A tyrosine stands on a strand of the target, beside a helix that carries serine, leucine and arginine side chains. The target is an ArsR/SmtB family metalloregulator, a transcription factor from Saccharibacter, and the binder is a 68-residue minibinder. All structures and binding outcomes here are computed, and none is measured.

Target sequence: MMAETKQELLCHKVPVTEEQCRSLADEMRVLAQPQRLMILLLLRQQRCMVADIERLTGITQPMLSQYLGQLRRAELVVSERVGRKIFYRLAQTITAQKAQDLLAILVPETSLDSASDEEKSASSEEWPSYGHGAMFAQLL

Starting binder: SEEEDDADLSEVEKRYLRYARQAAEEFGDPDALENLYNGAFEESDGDLSEDFKRKFARVYLDVKRRNA

Each step substitutes binder residues in the current lead, the best design so far, which is initially the starting binder.

## Step 1: Ala57Tyr

Ala57, in binder helix 4, grazes target Leu139 and Leu140. Compared with the current lead, the Ala57Tyr variant is predicted to bind equally well. Tyrosine packs against both leucines, but binder Tyr60 and Leu61 lose Leu140, suggesting a mere exchange of contacts. Alanine stays.

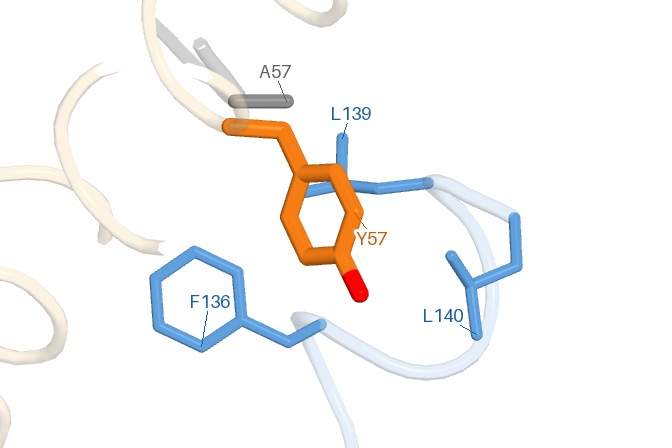
Ala57Tyr near target Phe136, Leu139 and Leu140, with the old side chain gray, the new one orange and target residues blue. Dashes in these pictures mark polar contacts in a single prediction; the discussion ignores those that don't recur across predictions.

## Step 2: Ala32Arg

Ala32, in binder helix 3, rests against target Gln66. With Ala32Arg present, the binder's predicted hold loosens greatly. No reliable bound arrangement emerges, perhaps because the long, charged side chain cannot fit where a methyl group sits. The substitution is dropped.

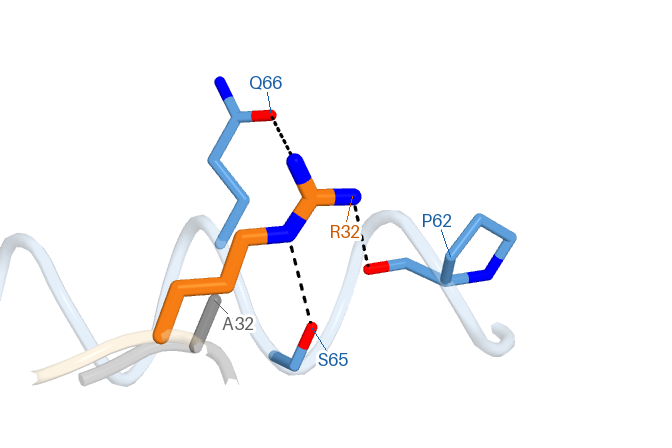
Ala32Arg near target Pro62, Ser65 and Gln66.

## Step 3: Ala32Asn

The same alanine, lying against target Gln66, now becomes asparagine. Relative to the current lead, Ala32Asn makes the modelled interaction much weaker. Asparagine touches target Ser65 and hydrogen-bonds to Gln66, yet binder Phe27, Asp31 and Asn35 lose packing on Pro62, Gly69 and Leu68, respectively. Both replacements suggest that extra bulk here pries the surfaces apart, so alanine remains.

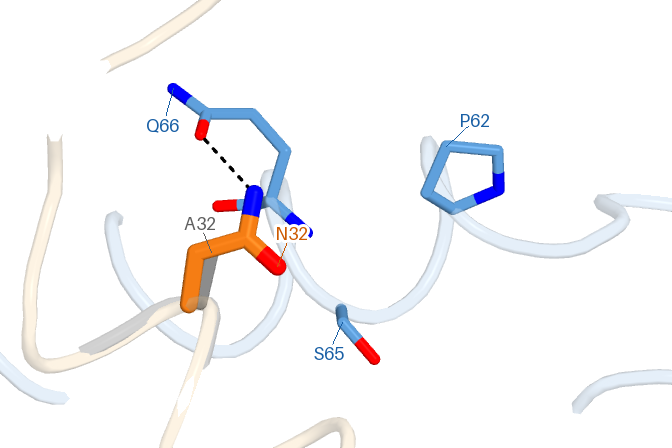
Ala32Asn near target Pro62, Ser65 and Gln66.

## Step 4: Glu42Asn

Glu42, in binder helix 3, touches target Met49 and hydrogen-bonds to the backbone of Val50. Glu42Asn is predicted to help binding. Asparagine keeps Met49, packs against Ile86 and hydrogen-bonds to the Ile86 backbone instead. A short, neutral amide probably suits this strand better than a flexible acid. This variant becomes the current lead.

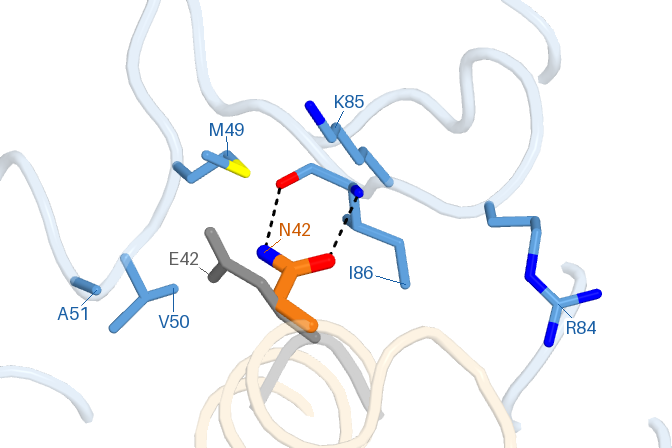
Glu42Asn near target Met49, Val50 and Ile86.

## Step 5: Asn42Trp

The new Asn42 contacts target Met49 and Ile86, including the latter's backbone. Predicted binding strength for Asn42Trp is far lower than for the current lead. The binder finds no dependable placement. The indole is probably too large and cannot reproduce the amide's hydrogen bonding, so asparagine is kept.

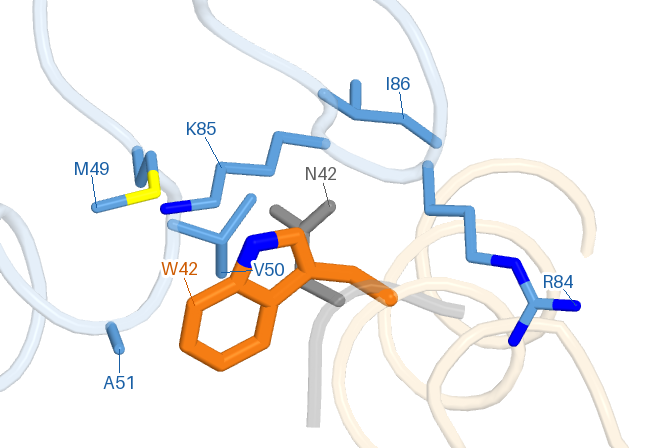
Asn42Trp near target Met49, Val50 and Ile86.

## Step 6: Phe41Met

Phe41, in binder helix 3, lies against target Arg84, Ile86 and Met135. The Phe41Met variant is judged equivalent to the current lead in computed binding. Methionine retains only Ile86, and binder Asp47 loses its salt bridge to Arg84. Those lost contacts apparently matter little. Phenylalanine stays.

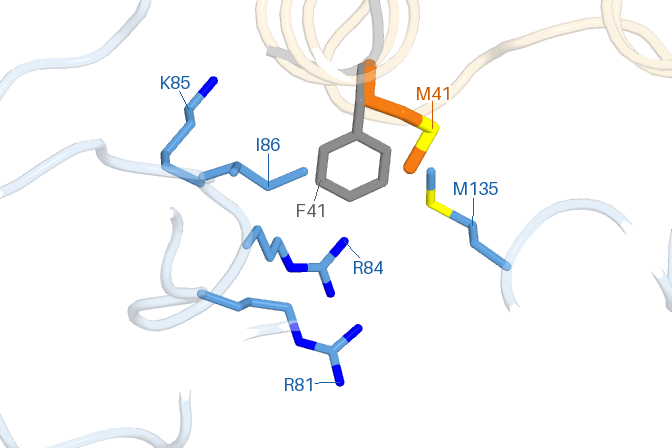
Phe41Met near target Arg84, Ile86 and Met135.

## Step 7: Leu36Gln and Gly39Lys

In binder helix 3, Leu36 packs against target Gln61, Pro62 and Ser65, with a backbone hydrogen bond to Ser65, while Gly39 brushes Val50. With Leu36Gln and Gly39Lys together, the hold is expected to loosen sharply. No trustworthy complex results. Lost hydrophobic packing or a crowded lysine could be responsible, but their effects cannot be separated. Neither is kept.

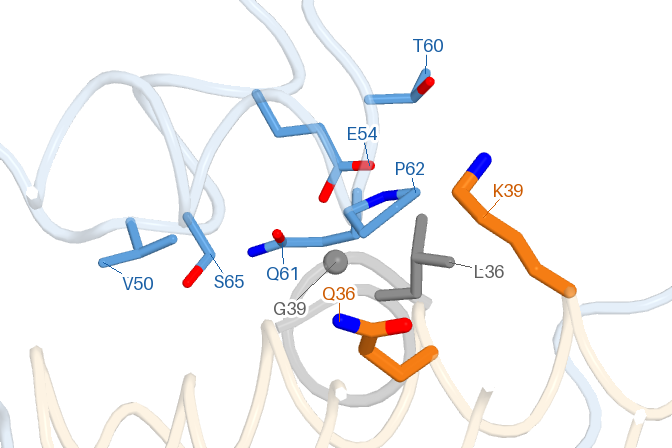
Leu36Gln and Gly39Lys near target Val50, Gln61, Pro62 and Ser65.

## Step 8: Lys55Leu

Lys55, in binder helix 4, makes no lasting contact with the target. Lys55Leu leaves the predicted interaction neither stronger nor weaker. Leucine is also out of reach, which likely explains the indifference. The current lead is unchanged.

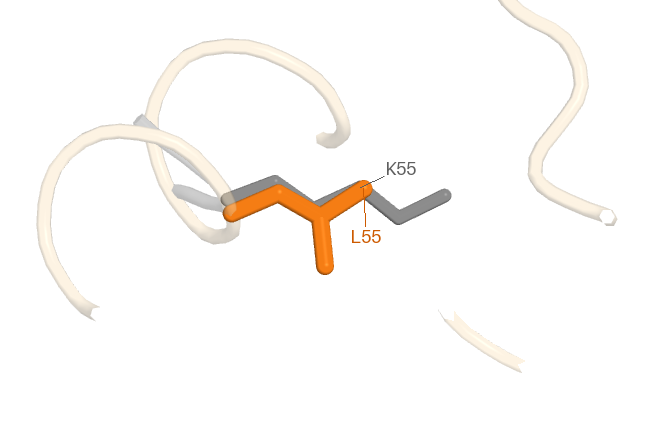
Lys55Leu, with no target residue close enough to draw.

## Step 9: Tyr60Phe

Tyr60, in binder helix 4, packs against target Phe136 and Leu140. In the model, Tyr60Phe is binding-neutral. Phenylalanine keeps both contacts, suggesting that this hydrophobic patch uses the ring and has little need of the hydroxyl. Tyrosine remains.

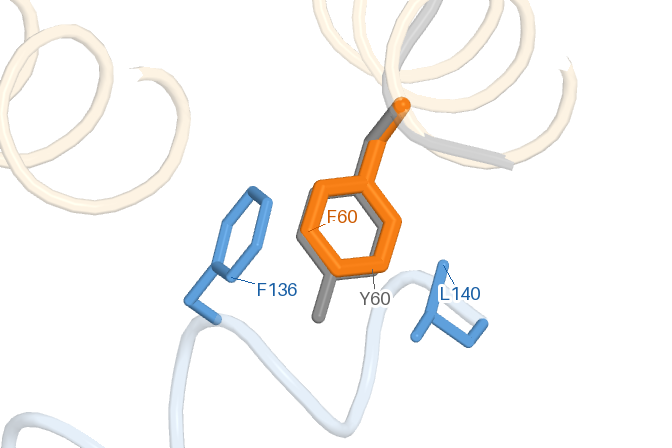
Tyr60Phe near target Phe136 and Leu140.

## Step 10: Ala23Ile

Ala23, in binder helix 2, only just reaches target Pro62. Computed binding strength for Ala23Ile is lower than for the current lead. Isoleucine packs on Pro62 and binder Asp29 gains a hydrogen bond to Gln66, but binder Phe27 and Leu36 lose the proline. The branched side chain may displace better-placed neighbours. Alanine is retained.

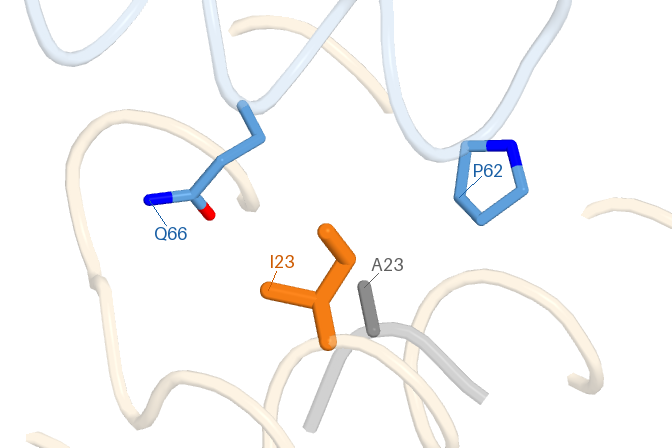
Ala23Ile near target Pro62 and Gln66.

## Step 11: Tyr16Leu

Tyr16, in binder helix 2, lightly touches target Gln61. Against the current lead, the Tyr16Leu variant is predicted to bind worse. Leucine has no stable target contact. Binder Leu36 loses Pro62, and Phe41 and Asp47 lose Arg84, although Asn38 gains packing on Tyr88 and Asn42 engages Lys85. The tyrosine may help position the binder's helices, though the contacts leave this uncertain. It stays.

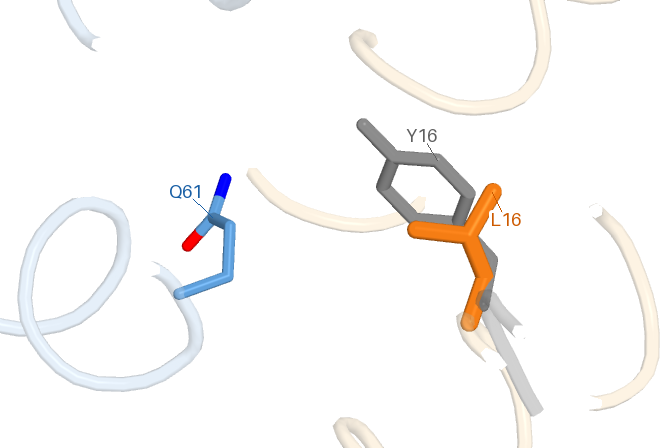
Tyr16Leu near target Gln61.

## Step 12: Asp45Pro

Asp45, in a binder loop, meets target Arg84 through a salt bridge and a backbone hydrogen bond. With Asp45Pro in place, the predicted hold stays about the same. Proline makes no persistent contact, while binder Asn42 gains packing and a backbone hydrogen bond with target Lys85, possibly compensating. Aspartate is kept.

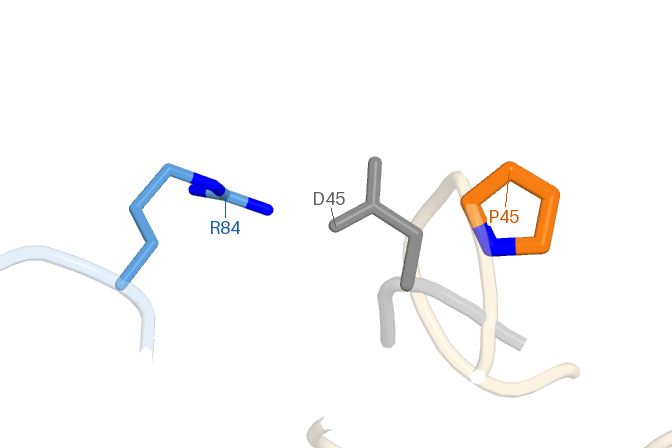
Asp45Pro near target Arg84.

## Step 13: Ala57Leu

In the current lead, binder Ala57 skims target Leu139. Ala57Leu makes the computed interaction neither stronger nor weaker. Leucine never settles against the target. Together with the tyrosine variant, this suggests a peripheral position where hydrophobic bulk adds little. Alanine stays.

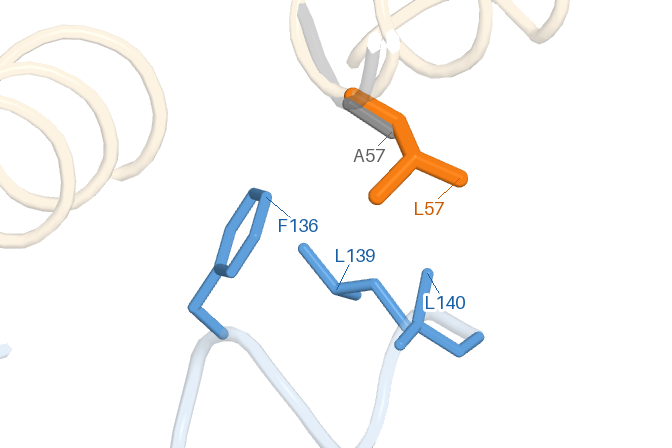
Ala57Leu near target Phe136, Leu139 and Leu140.

## Step 14: Asn35Val

Asn35, in binder helix 3, packs against target Ser65, Leu68 and Tyr88, and hydrogen-bonds to Arg72, Tyr88 and the Ser65 backbone. Asn35Val helps binding in the prediction. Valine keeps the packing without those hydrogen bonds. Elsewhere, binder Asn42 gains Lys85, while Asp31, Ala32 and Leu36 shed some packing. The Leu68 and Tyr88 surface probably prefers a nonpolar partner, since burying an amide means stripping away its water. This variant becomes the current lead.

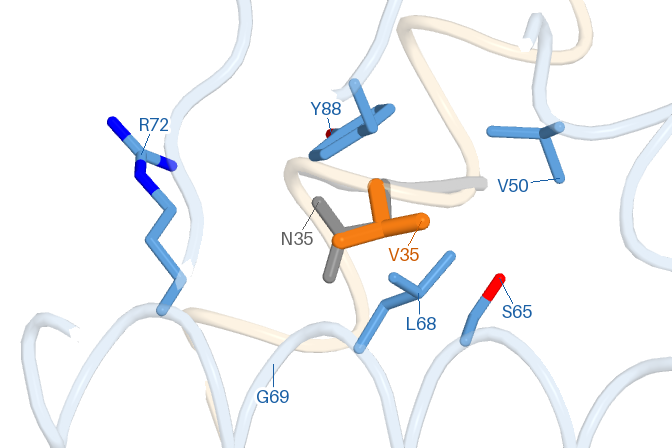
Asn35Val near target Ser65, Leu68, Arg72 and Tyr88.

## Step 15: Asn38Asp and Gly39Ala

In binder helix 3, Asn38 touches target Ile86 and hydrogen-bonds to Tyr88, while Gly39 has no regular contact. Predicted binding strength with Asn38Asp and Gly39Ala is higher than for the current lead. Aspartate keeps those contacts, packs on Tyr88 and forms a salt bridge with Arg72, and alanine reaches Val50. Binder Asp31 gains a backbone hydrogen bond to Arg72, and Ala32 regains Gln66. Charge pairing, added packing and a steadier helix may all contribute, so neither substitution earns sole credit. Both enter the current lead.

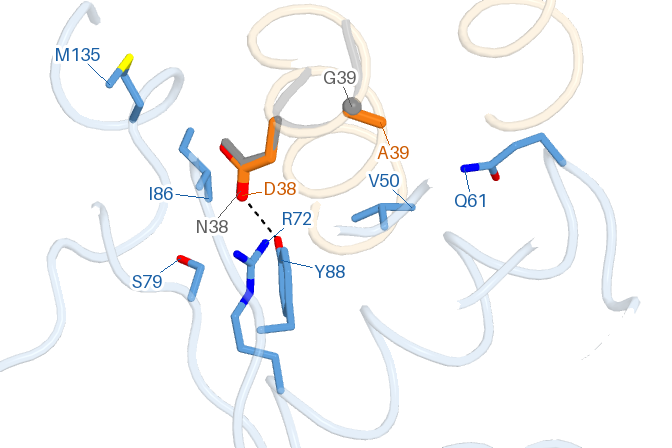
Asn38Asp and Gly39Ala near target Val50, Arg72, Ile86 and Tyr88, with the old binder laid onto the new pose.

## Step 16: Val35Ala and Asp45Asn

Binder Val35 sits against target Ser65, Leu68 and Tyr88, and Asp45 now forms a salt bridge with Lys85. The variant with Val35Ala and Asp45Asn is judged worse in computed binding. Alanine keeps only Ser65, asparagine trades the salt bridge for a backbone hydrogen bond to Arg84, and binder Asn42 loses Lys85, although Asp31 and Leu36 gain contacts. An underfilled site at position 35 is a plausible cause, but the lost charge may also count. Neither is kept.

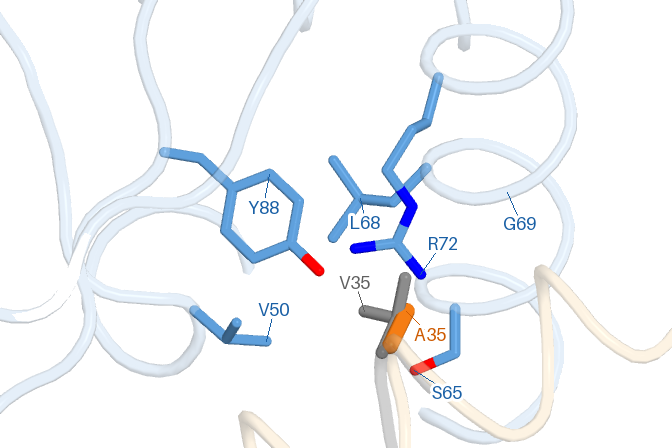
Val35Ala near target Ser65, Leu68 and Tyr88.

## The resulting design

The best design, from step 15, carries Asn35Val, Asn38Asp, Gly39Ala and Glu42Asn. It is predicted to bind far better than the starting binder, with a confidently modelled interface.

Final binder: SEEEDDADLSEVEKRYLRYARQAAEEFGDPDALEVLYDAAFNESDGDLSEDFKRKFARVYLDVKRRNA

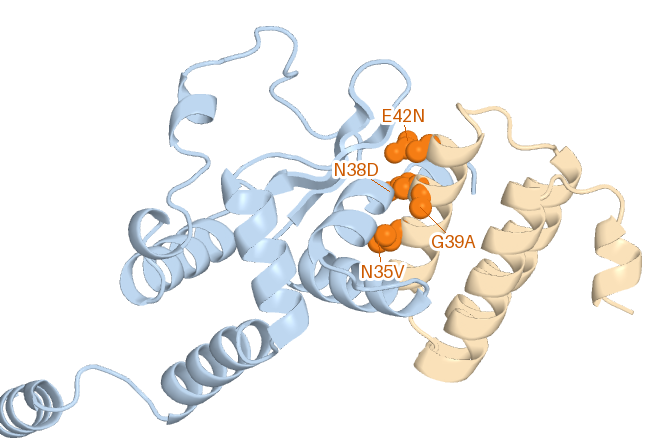
The whole final complex, with the target pale blue, the binder pale orange and side chains that differ from the start as orange spheres.

## What this target wants

The predictions favor an interface centred on binder helix 3. Position 35 suits a compact hydrophobic side chain against target Leu68 and Tyr88, and position 42 a short amide that reaches the Ile86 backbone. Aspartate at 38, facing Arg72 and Tyr88, is favored together with alanine at 39, facing Val50. Binder Asp29, Asp31 and Glu34 also pair with target Arg72 or Arg73, while Tyr19 and Phe27 cover Pro62 and Tyr37, Phe56 and Tyr60 meet Phe136. Of these, only Tyr60 is varied, and phenylalanine serves equally well.

The predictions also favor keeping alanine at 23 and 32 and tyrosine at 16. They disfavor tryptophan at 42, glutamine at 36 combined with lysine at 39, and alanine at 35 combined with asparagine at 45. New hydrophobic side chains at 55 or 57 bring no predicted gain, and an added contact appears to be worth little when it displaces its neighbours.